The starting design is an antibody Fv that sits against the strands and loops of a DUF192 domain-containing protein from Clostridia.

Target sequence: MRVLNCKNNQVLVTNLRIANTFFKRLKGLMGEKSLTEGEGLLIIPCNFIHTFFMRFPIGAVFLDNKDYVVKTMEIKPFRISSVVYKAIKVLELPGGVIRKGLVQEGDRLIFIED

Starting design: VH: EVQLVQSGAEVKKPGASVKVSCKASGYIFLLFRMYWVRQAPGQGLEWIGEIDPLAGTTNFNEKFKSRATLTVDTSTSTAYLELSSLRSEDTAVYYCARGTNAAYWGQGTLVTVSS VL: DIQMTQSPSSLSASVGDRVTITCKASQNVYPFLAWFQQKPGKAPKGLIYSATFLLSGVPSRFSGSGSGTDFTLTISSLQPEDFATYYCQQDNRDHLTFGQGTKVEIK

Predicted complex (target, then binder):
């Protein structure tokens, strides 16, 4: 599954992983060595995140029920985010994606099966 | 393979209600919104509303807001449209469609309202 | 609500012709515009999403363009299987709306 930013159809993720069960959501990216370019993790349902026991920073993208980006943050290991009231899912991207301006608040994402 | 399979055709009298089902398979049901669209004979497409199966939140065309109810059963990956106070002008084919890219549509459900 | 106006309402063309269908929104909807094809007795089929994104399995003779309020679906070389009605659709934030449709008939 791919994730595109509808802004100029930019590809954010070529290989999306999905955490949609209690244990997958609890685990997240804990213990993994990195996220590489083209990787991403979607956590559903989700409106806040933690990075405890993570080994690398991430870009977190908080999405509403129409896949609009309501919040973005670069977050270091061993942190916890505030609750993002409008968010129902979170896309976790490699660190630096948000800083490079590839996704920002107000953008809309699209999820596409290959 | 992504599929949306709708319930069978219905014949109703004016004033009755109808409930159309849409069973989804081949994808993560909670990831995508479900649209409901209808098409009267010889007419164009008309959006009724949408539901986010994750949050249960709905959004409606104002024309239908007072008469339409959208629900989901996440355990069976099934969406439902209920339309009440039926009139003859509600005679149409009713479609479910998976939202965002709308690449997948159900086969349609003919609802005929006649006295 | 955002009104979507398609033109023409119908057209006739020969196999191999270049066909252009336009869609005008009552306000800026870019890039949240999609194009659909519907053949008689069938459910609609997605062609273009986000104004220019060609969906998987859609022939490359289909393309979308436009910005702001003005959008175009182009069929570069019309084929017999392209006989259908085409709809534009906007999905910018609130309420989803469709154009009236454009019926394409093959001569």
């Amino acid at each position: 599954m791919r994730v595109l930013n509808c802004k100029n159809n930019q590809v954010l993720v070529t290989n999306l992983r999905i955490a949609n069960t209690f244990f997958k959501r609890l685990k997240g990216l804990m213990g993994e060595k990195s996220l590489t370019e083209g990787e991403g993790l979607l956590i559903i349902p989700c409106n806040f995140i933690h990075t405890f026991f993570m080994r690398f920073p991430i870009g977190a993208v908080f999405l509403d029920n129409k896949d609009y980006v309501v919040k973005t943050m670069e977050i270091k290991p061993f942190r916890i985010s505030s609750v993002v009231y409008k968010a129902i899912k979170v896309l976790e991207l490699p660190g630096g994606v948000i800083r490079k301006g590839l996704v920002q608040e107000g953008d809309r994402l699209i999820f596409i099966e290959d | 393979e992504v599929q949306l399979v709708q319930s069978g055709a219905e014949v109703k009298k004016p004033g009755a209600s109808v409930k159309v089902s849409c069973k989804a398979s081949g994808y993560i049901f909670l990831l995508f919104r479900m649209y409901w669209v209808r098409q009267a004979p010889g007419q164009g497409l008309e959006w009724i509303g949408e539901i986010d199966p994750l949050a249960g939140t709905t959004n409606f065309n104002e024309k239908f807001k007072s008469r339409a109810t959208l629900t989901v059963d996440t355990s069976t990956s099934t969406a439902y449209l209920e339309l009440s106070s039926l009139r003859s002008e509600d005679t149409a084919v009713y479609y479910c469609a998976r939202g965002t890219n709308a690449a997948y549509w159900g086969q349609g459900t003919l609802v005929t309202v006649s006295s | 609500d955002i009104q979507m106006t398609q033109s023409p309402s119908s057209l006739s063309a020969s196999v191999g012709d270049r066909v252009t269908i336009t869609c005008k929104a009552s306000q800026n909807v870019y890039p949240f515009l999609a194009w659909f094809q519907q053949k008689p007795g069938k459910a609609p089929k997605g062609l273009i999403y986000s104004a220019t994104f060609l969906l998987s399995g859609v022939p490359s003779r289909f393309s979308g363009s436009g910005s702001g309020t003005d959008f175009t679906l182009t069929i570069s070389s019309l084929q017999p299987e392209d006989f259908a009605t085409y709809y534009c659709q906007q999905d910018n934030r609130d309420h989803l709306t469709f154009g009236q449709g454009t019926k394409v008939e093959i001569k």

All structures and binding effects here are computed predictions, not measurements. Numbering is sequential along each chain. Binder residues carry VH or VL, and the rest are the target's.

In CDR-H1, VH I28, VH L31 and VH F32 cover a hydrophobic patch of M1, I18, L42 and F111. CDR-H2 meets N65 and pairs VH E50 with K66, while CDR-H3 rests on I110 and pairs VH R98 with E113. CDR-L1 and CDR-L2 lie over C6 and N9, and CDR-L3 reaches K66, Y68 and R108. Each step makes substitutions in the incumbent, the best design so far.

## Step 1

With VH Y27D + VH L31T + VH R33F + VH N101H, would binding get stronger? No, it is predicted to weaken greatly.

The variant has no reliable pose. In the incumbent, VH L31 nestles against M1, L42 and F111, a patch that small, polar threonine probably suits less well. The other CDR-H1 and CDR-H3 substitutions may also matter.

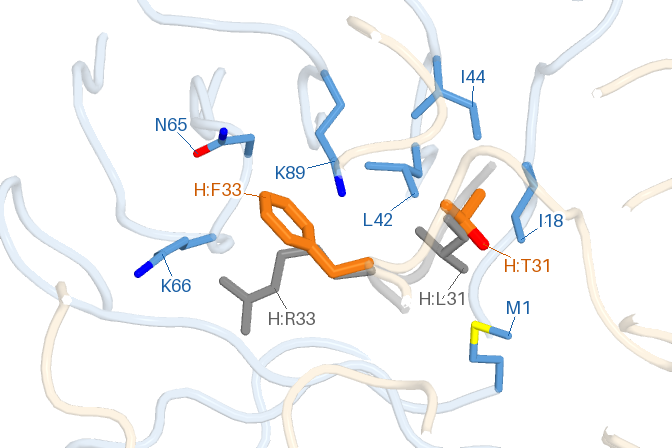
VH L31T + VH R33F are overlaid on the earlier pose near M1, L42 and K66, with old side chains gray, new ones orange and target residues blue. These views use one predicted model apiece and draw its polar contacts as dashes; the text follows the consensus of the predictions, so the two can differ.

## Step 2

Is VH L54F + VH R98E + VL S50D a stronger binder, a weaker one, or no change? A much weaker one, by prediction.

No dependable pose emerges. Glutamate in place of VH R98 would turn the salt bridge with E113 into repulsion, a plausible cause. Phenylalanine also adds bulk where VH L54, in CDR-H2, fits against I44, P45 and I88.

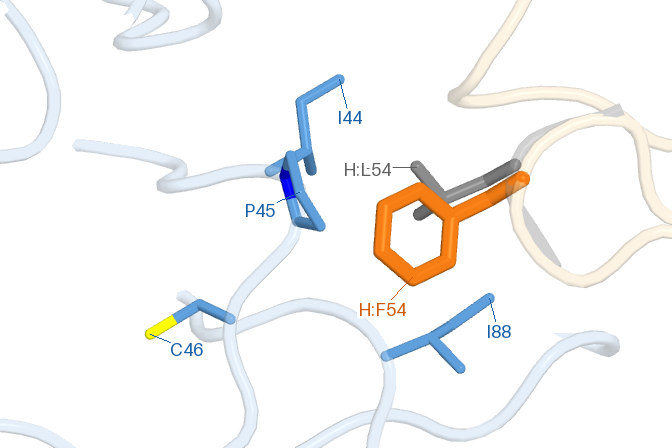
VH L54F is overlaid on the earlier pose beside I44, P45 and I88.

## Step 3

Which binds more strongly, VH N101M + VL R93I or the incumbent? Neither; they are predicted to be about equal, so the incumbent stays.

VH M101 gives up asparagine's contact with I110. In CDR-L3, VL I93 keeps the backbone hydrogen bond to K66 but lets go of Y68. The lost contacts appear dispensable in this design.

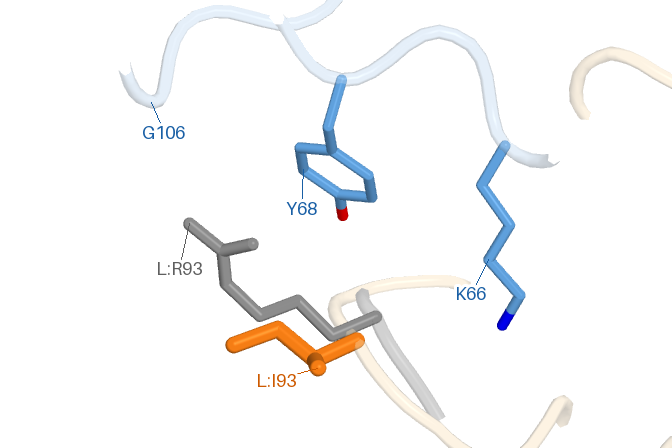
VL R93I is shown with K66, Y68 and G106.

## Step 4

After VH R33K + VH Y35L + VL Y49T + VL S50D, is the binder worse? Yes, its predicted binding is far worse.

Its placement is uncertain. The framework residue VL Y49 lies on I110 in the incumbent, and threonine may be too short to replace that ring. VH R33's packing against K66 is also at stake.

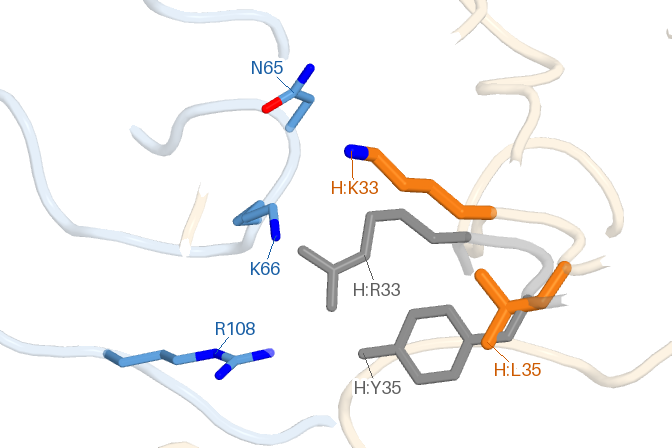
VH R33K + VH Y35L appear with N65, K66 and R108.

## Step 5

If the binder carried VH N101A + VL F53V, would binding strengthen? Yes, it is predicted to, and this becomes the incumbent.

VH A101 only grazes I110, where asparagine packed. In CDR-L2, VL V53 keeps N9 but gives up the ring's contacts with L4 and I112. These losses do not explain the gain, though smaller side chains may let neighbours settle better.

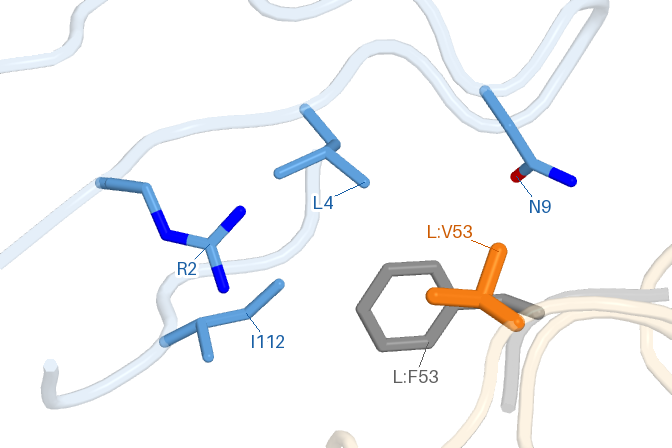
VL F53V is shown with L4, N9 and I112.

## Step 6

Where does VH L30N + VH F32Y + VH N59Q + VL P31N belong: stronger, weaker or unchanged? Stronger, as modelled, and all are carried forward.

VH Y32 still packs against F111 and now hydrogen-bonds to its backbone, which tyrosine's hydroxyl makes possible. The longer VH Q59, in CDR-H2, hydrogen-bonds to K66. In CDR-L1, VL N31 trades packing on C6 for a bond to its backbone, while VH N30 merely brushes I44. Elsewhere, VL F32 gains Y68 and VL R93 forms a salt bridge with D64. The new polar contacts probably help collectively.

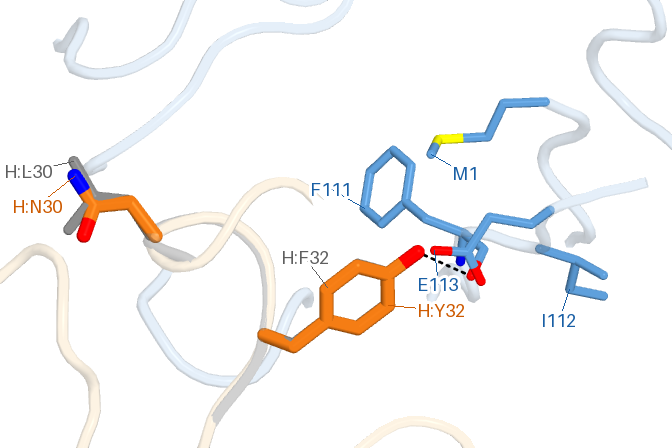
VH F32Y + VH L30N appear with M1, F111 and E113.

## Step 7

Rank VH R33E + VH T57Q against the incumbent: which binds more strongly? The incumbent is predicted to.

VH E33 removes a positive charge near R108, pairs with K66 and hydrogen-bonds to N65. However, VH Q57 in CDR-H2 loses threonine's hydrogen bond to N65, and VH Q59 loses its bond to K66. The attractive new pairing may simply displace better contacts.

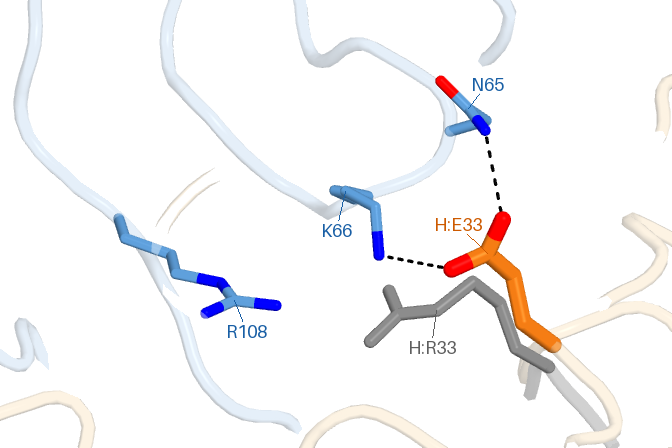
VH R33E is shown with N65, K66 and R108.

## Step 8

Does VH Y27G + VH N30Q + VL F32R make a worse binder? Yes, a far worse one in the prediction.

Both VH positions remain marginal contacts. In CDR-L1, VL R32 keeps C6 and R108 but loses Y68, and its positive charge probably repels R108. The VH R98 bridge to E113 also disappears, as does packing on N65 by VH D52 and on I110 by VL Y49.

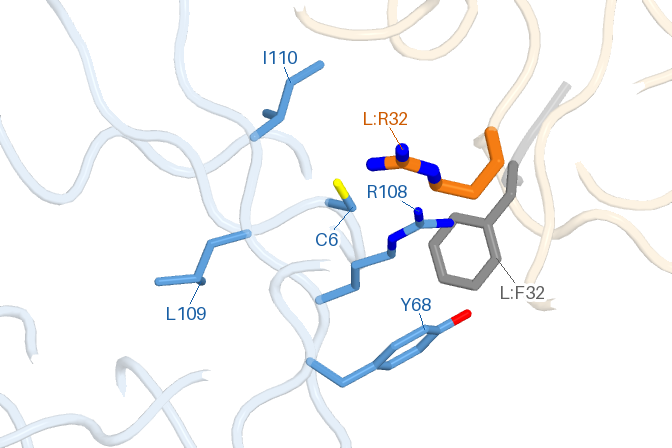
VL F32R is shown with C6, Y68 and R108.

## Step 9

Would VH Y27K + VH Q59E + VL S50N strengthen binding? No, it is expected to weaken instead.

Locally, things look favourable: VH K27 packs against E113, VH E59 turns a hydrogen bond with K66 into a salt bridge, and VL N50 in CDR-L2 keeps serine's bonds to N9 while packing against C6. The cost may lie elsewhere, since VH R98 loses its bridge to E113 and VL R93 its bridge to D64.

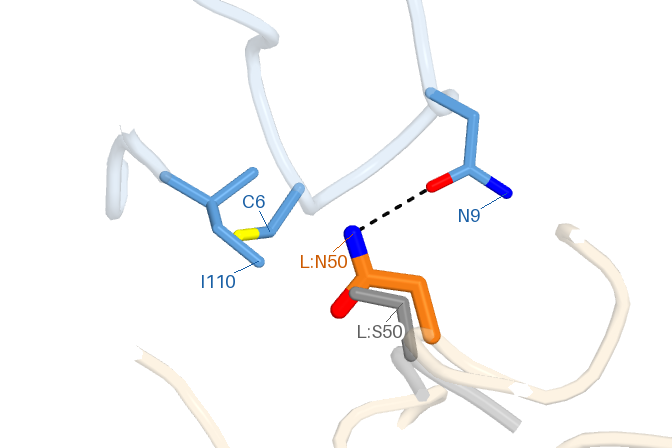
VL S50N is shown with C6, N9 and I110.

## Step 10

Sort VH R33K + VH D52S + VL T52V + VL D91G: stronger, weaker or no change? Predicted to be much weaker.

With no trustworthy pose, only the old contacts offer clues. Glycine cannot keep VL D91's salt bridge from CDR-L3 to R108, valine lacks the hydroxyl that VL T52 offers N9, and serine shortens VH D52 against N65. Any of these could contribute.

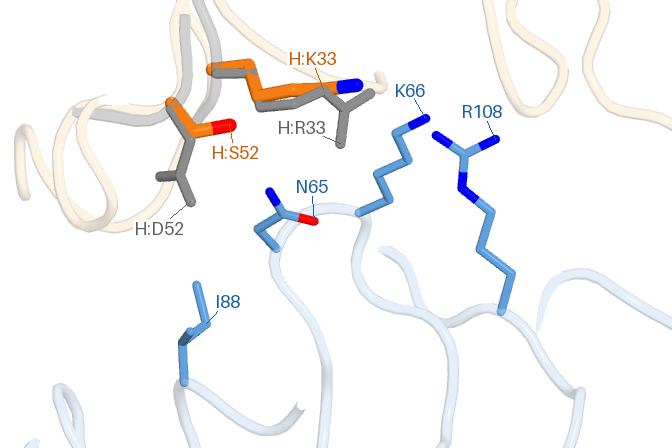
VH R33K + VH D52S appear with N65, K66 and R108.

## Step 11

Between VH L54Q + VL F32L + VL N92T and the incumbent, which binds more strongly? The variant is computed to be stronger and becomes the incumbent.

VH Q54 stays on I44 and P45 but leaves I88. VL L32 keeps C6 and R108 but leaves Y68, and VL T92 in CDR-L3 drops asparagine's hydrogen bond to Y68. The contacts do not explain the gain. Still, leucine and step 8's arginine both lose Y68, so that loss alone seems unlikely to explain step 8.

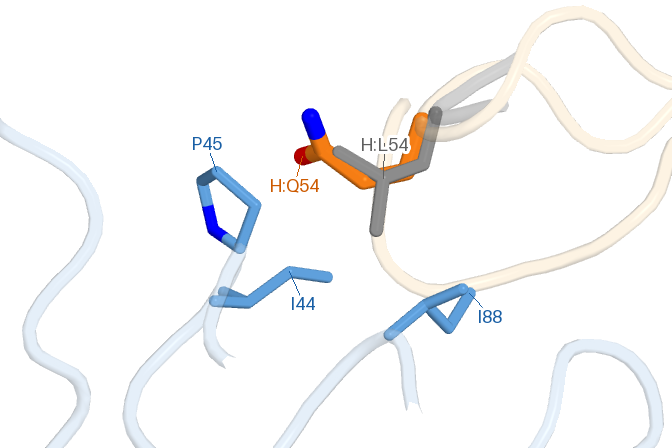
VH L54Q is shown with I44, P45 and I88.

## Step 12

With VH Q59I + VH T100D, is the binder worse than the incumbent? Yes, it is predicted to bind worse.

The nonpolar VH I59 cannot keep the hydrogen bond to K66. VH D100 in CDR-H3 still touches I110, but places a charge against a hydrophobic side chain, probably at a cost. VH R33 also loses a bond to the N65 backbone, although VL D91 gains a bridge to K66.

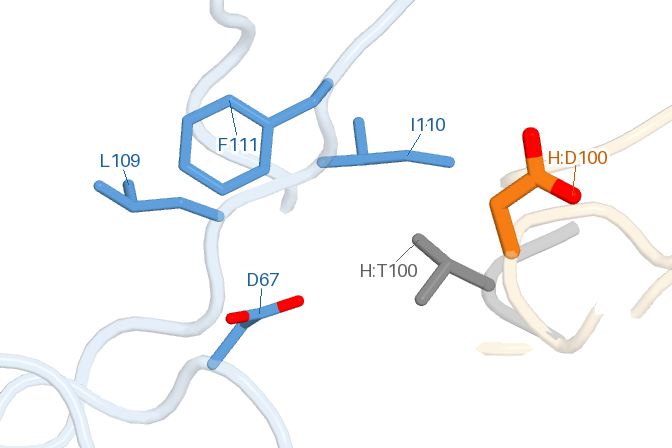
VH T100D is shown with D67, I110 and F111.

## Step 13

If the binder carried VH I28L + VH L31W + VH E50S + VL D94L, would it bind more tightly? No, predicted binding falls sharply.

The variant cannot be placed reliably. Tryptophan may be too large for VH L31's place against M1 and F111, and serine cannot reproduce VH E50's salt bridge with K66. Neither effect is isolated.

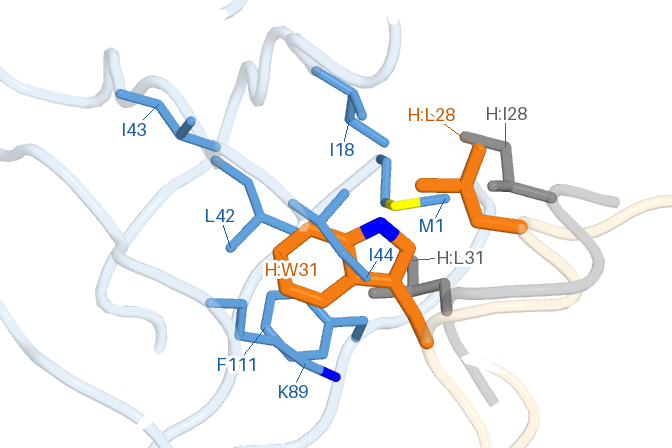
VH L31W + VH I28L are overlaid on the earlier pose near M1, I18 and F111.

## Step 14

Is VH I28Q + VL S50Y + VL V53L stronger, weaker or unchanged? Far weaker, as modelled.

VH Q28 keeps I18, and VL Y50 adds packing and hydrogen bonds to the N5 and C6 backbone. Around it, though, VL Y49 leaves I110, while VL T52 and VL L53 lose N9. The large ring may push its neighbours off the target. VH Y32 also stops packing against F111.

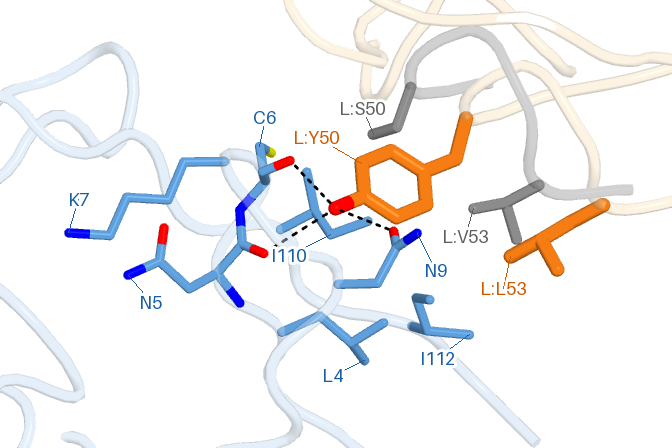
VL S50Y + VL V53L appear with N5, C6, N9 and I110.

## Step 15

Rank VH Y27K + VL Y49M + VL S50I + VL R93Q against the incumbent: which is stronger? The incumbent, by a wide predicted margin.

VL M49 loses tyrosine's hold on I110 and I112, VL I50 replaces hydrogen bonds to N9 with packing, and neutral VL Q93 cannot form the D64 salt bridge. VH K27 makes no lasting contact, and VH R98 parts from E113. The damage is probably shared.

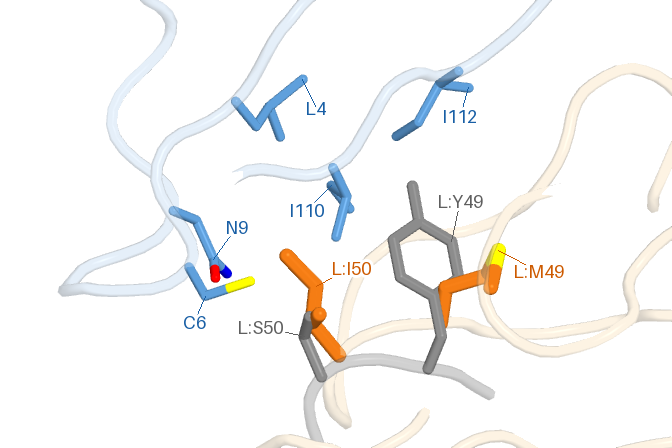
VL S50I + VL Y49M appear with N9, I110 and I112.

## Step 16

After VH D52F + VL R93P, does the binder do worse? Yes, its computed binding is much worse.

VH F52 keeps N65 and adds I88 from CDR-H2. VL P93 still leans on Y68 but loses the backbone hydrogen bond to it, along with the D64 bridge. Proline has neither a charge nor a backbone NH, which may account for these losses.

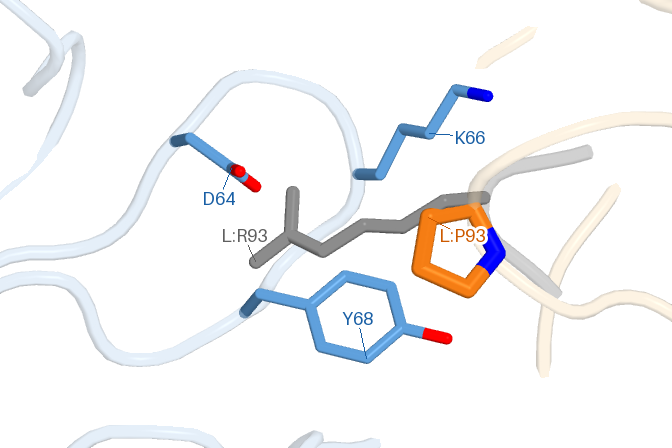
VL R93P is shown with D64, K66 and Y68.

## Step 17

Would VH E50I + VH D52N + VH Q59K make binding stronger? No, it is predicted to become far weaker.

Within CDR-H2, VH N52 gains a bond to the N65 backbone, but VH I50 and VH K59 both abandon K66. Removing an acid and adding a positive charge probably makes this site inhospitable to the target's lysine. VH R33's bond to N65 and VL R93's bridge to D64 also go.

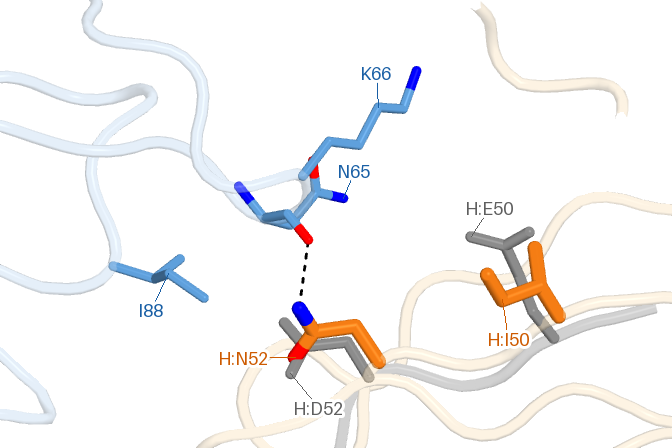
VH D52N + VH E50I appear with N65, K66 and I88.

## What the predictions favour

The best design comes from step 11 and retains the substitutions of steps 5 and 6. It is predicted to bind far better than the start, with a confidently modelled interface.

Final design: VH: EVQLVQSGAEVKKPGASVKVSCKASGYIFNLYRMYWVRQAPGQGLEWIGEIDPQAGTTQFNEKFKSRATLTVDTSTSTAYLELSSLRSEDTAVYYCARGTAAAYWGQGTLVTVSS VL: DIQMTQSPSSLSASVGDRVTITCKASQNVYNLLAWFQQKPGKAPKGLIYSATVLLSGVPSRFSGSGSGTDFTLTISSLQPEDFATYYCQQDTRDHLTFGQGTKVEIK

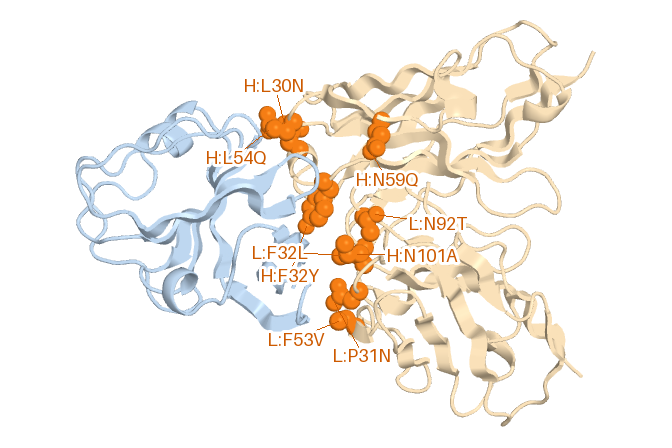
The final complex shows the target in pale blue and the binder in pale orange, with side chains that differ from the start as orange spheres.

Because substitutions come in groups, preferences at single positions are inferences. The predictions favour complementary charges: acidic VH E50 and VL D91 facing K66 and R108, and basic VH R98 and VL R93 facing E113 and D64. They favour neutral hydrogen-bonding side chains at VH Y32 and VL N31 for the backbone of F111 and C6, at VH T57 and VH Q59 for N65 and K66, and small ones at VL S50 and VL T52 for N9.

For packing, they favour aliphatic VH I28 and VH L31 on the hydrophobic patch, aromatic VL Y49 and uncharged VH T100 on I110, and modest hydrophobic side chains at VL L32 and VL V53. VH Q54 suffices against I44 and P45, and VH R33 appears worth keeping despite nearby R108.

They disfavour variants that add bulk at VH L31 or VL S50, bring more positive charge toward K66 or R108, or set an acid against I110. Above all, they disfavour new local contacts that come at the expense of established salt bridges and hydrogen bonds.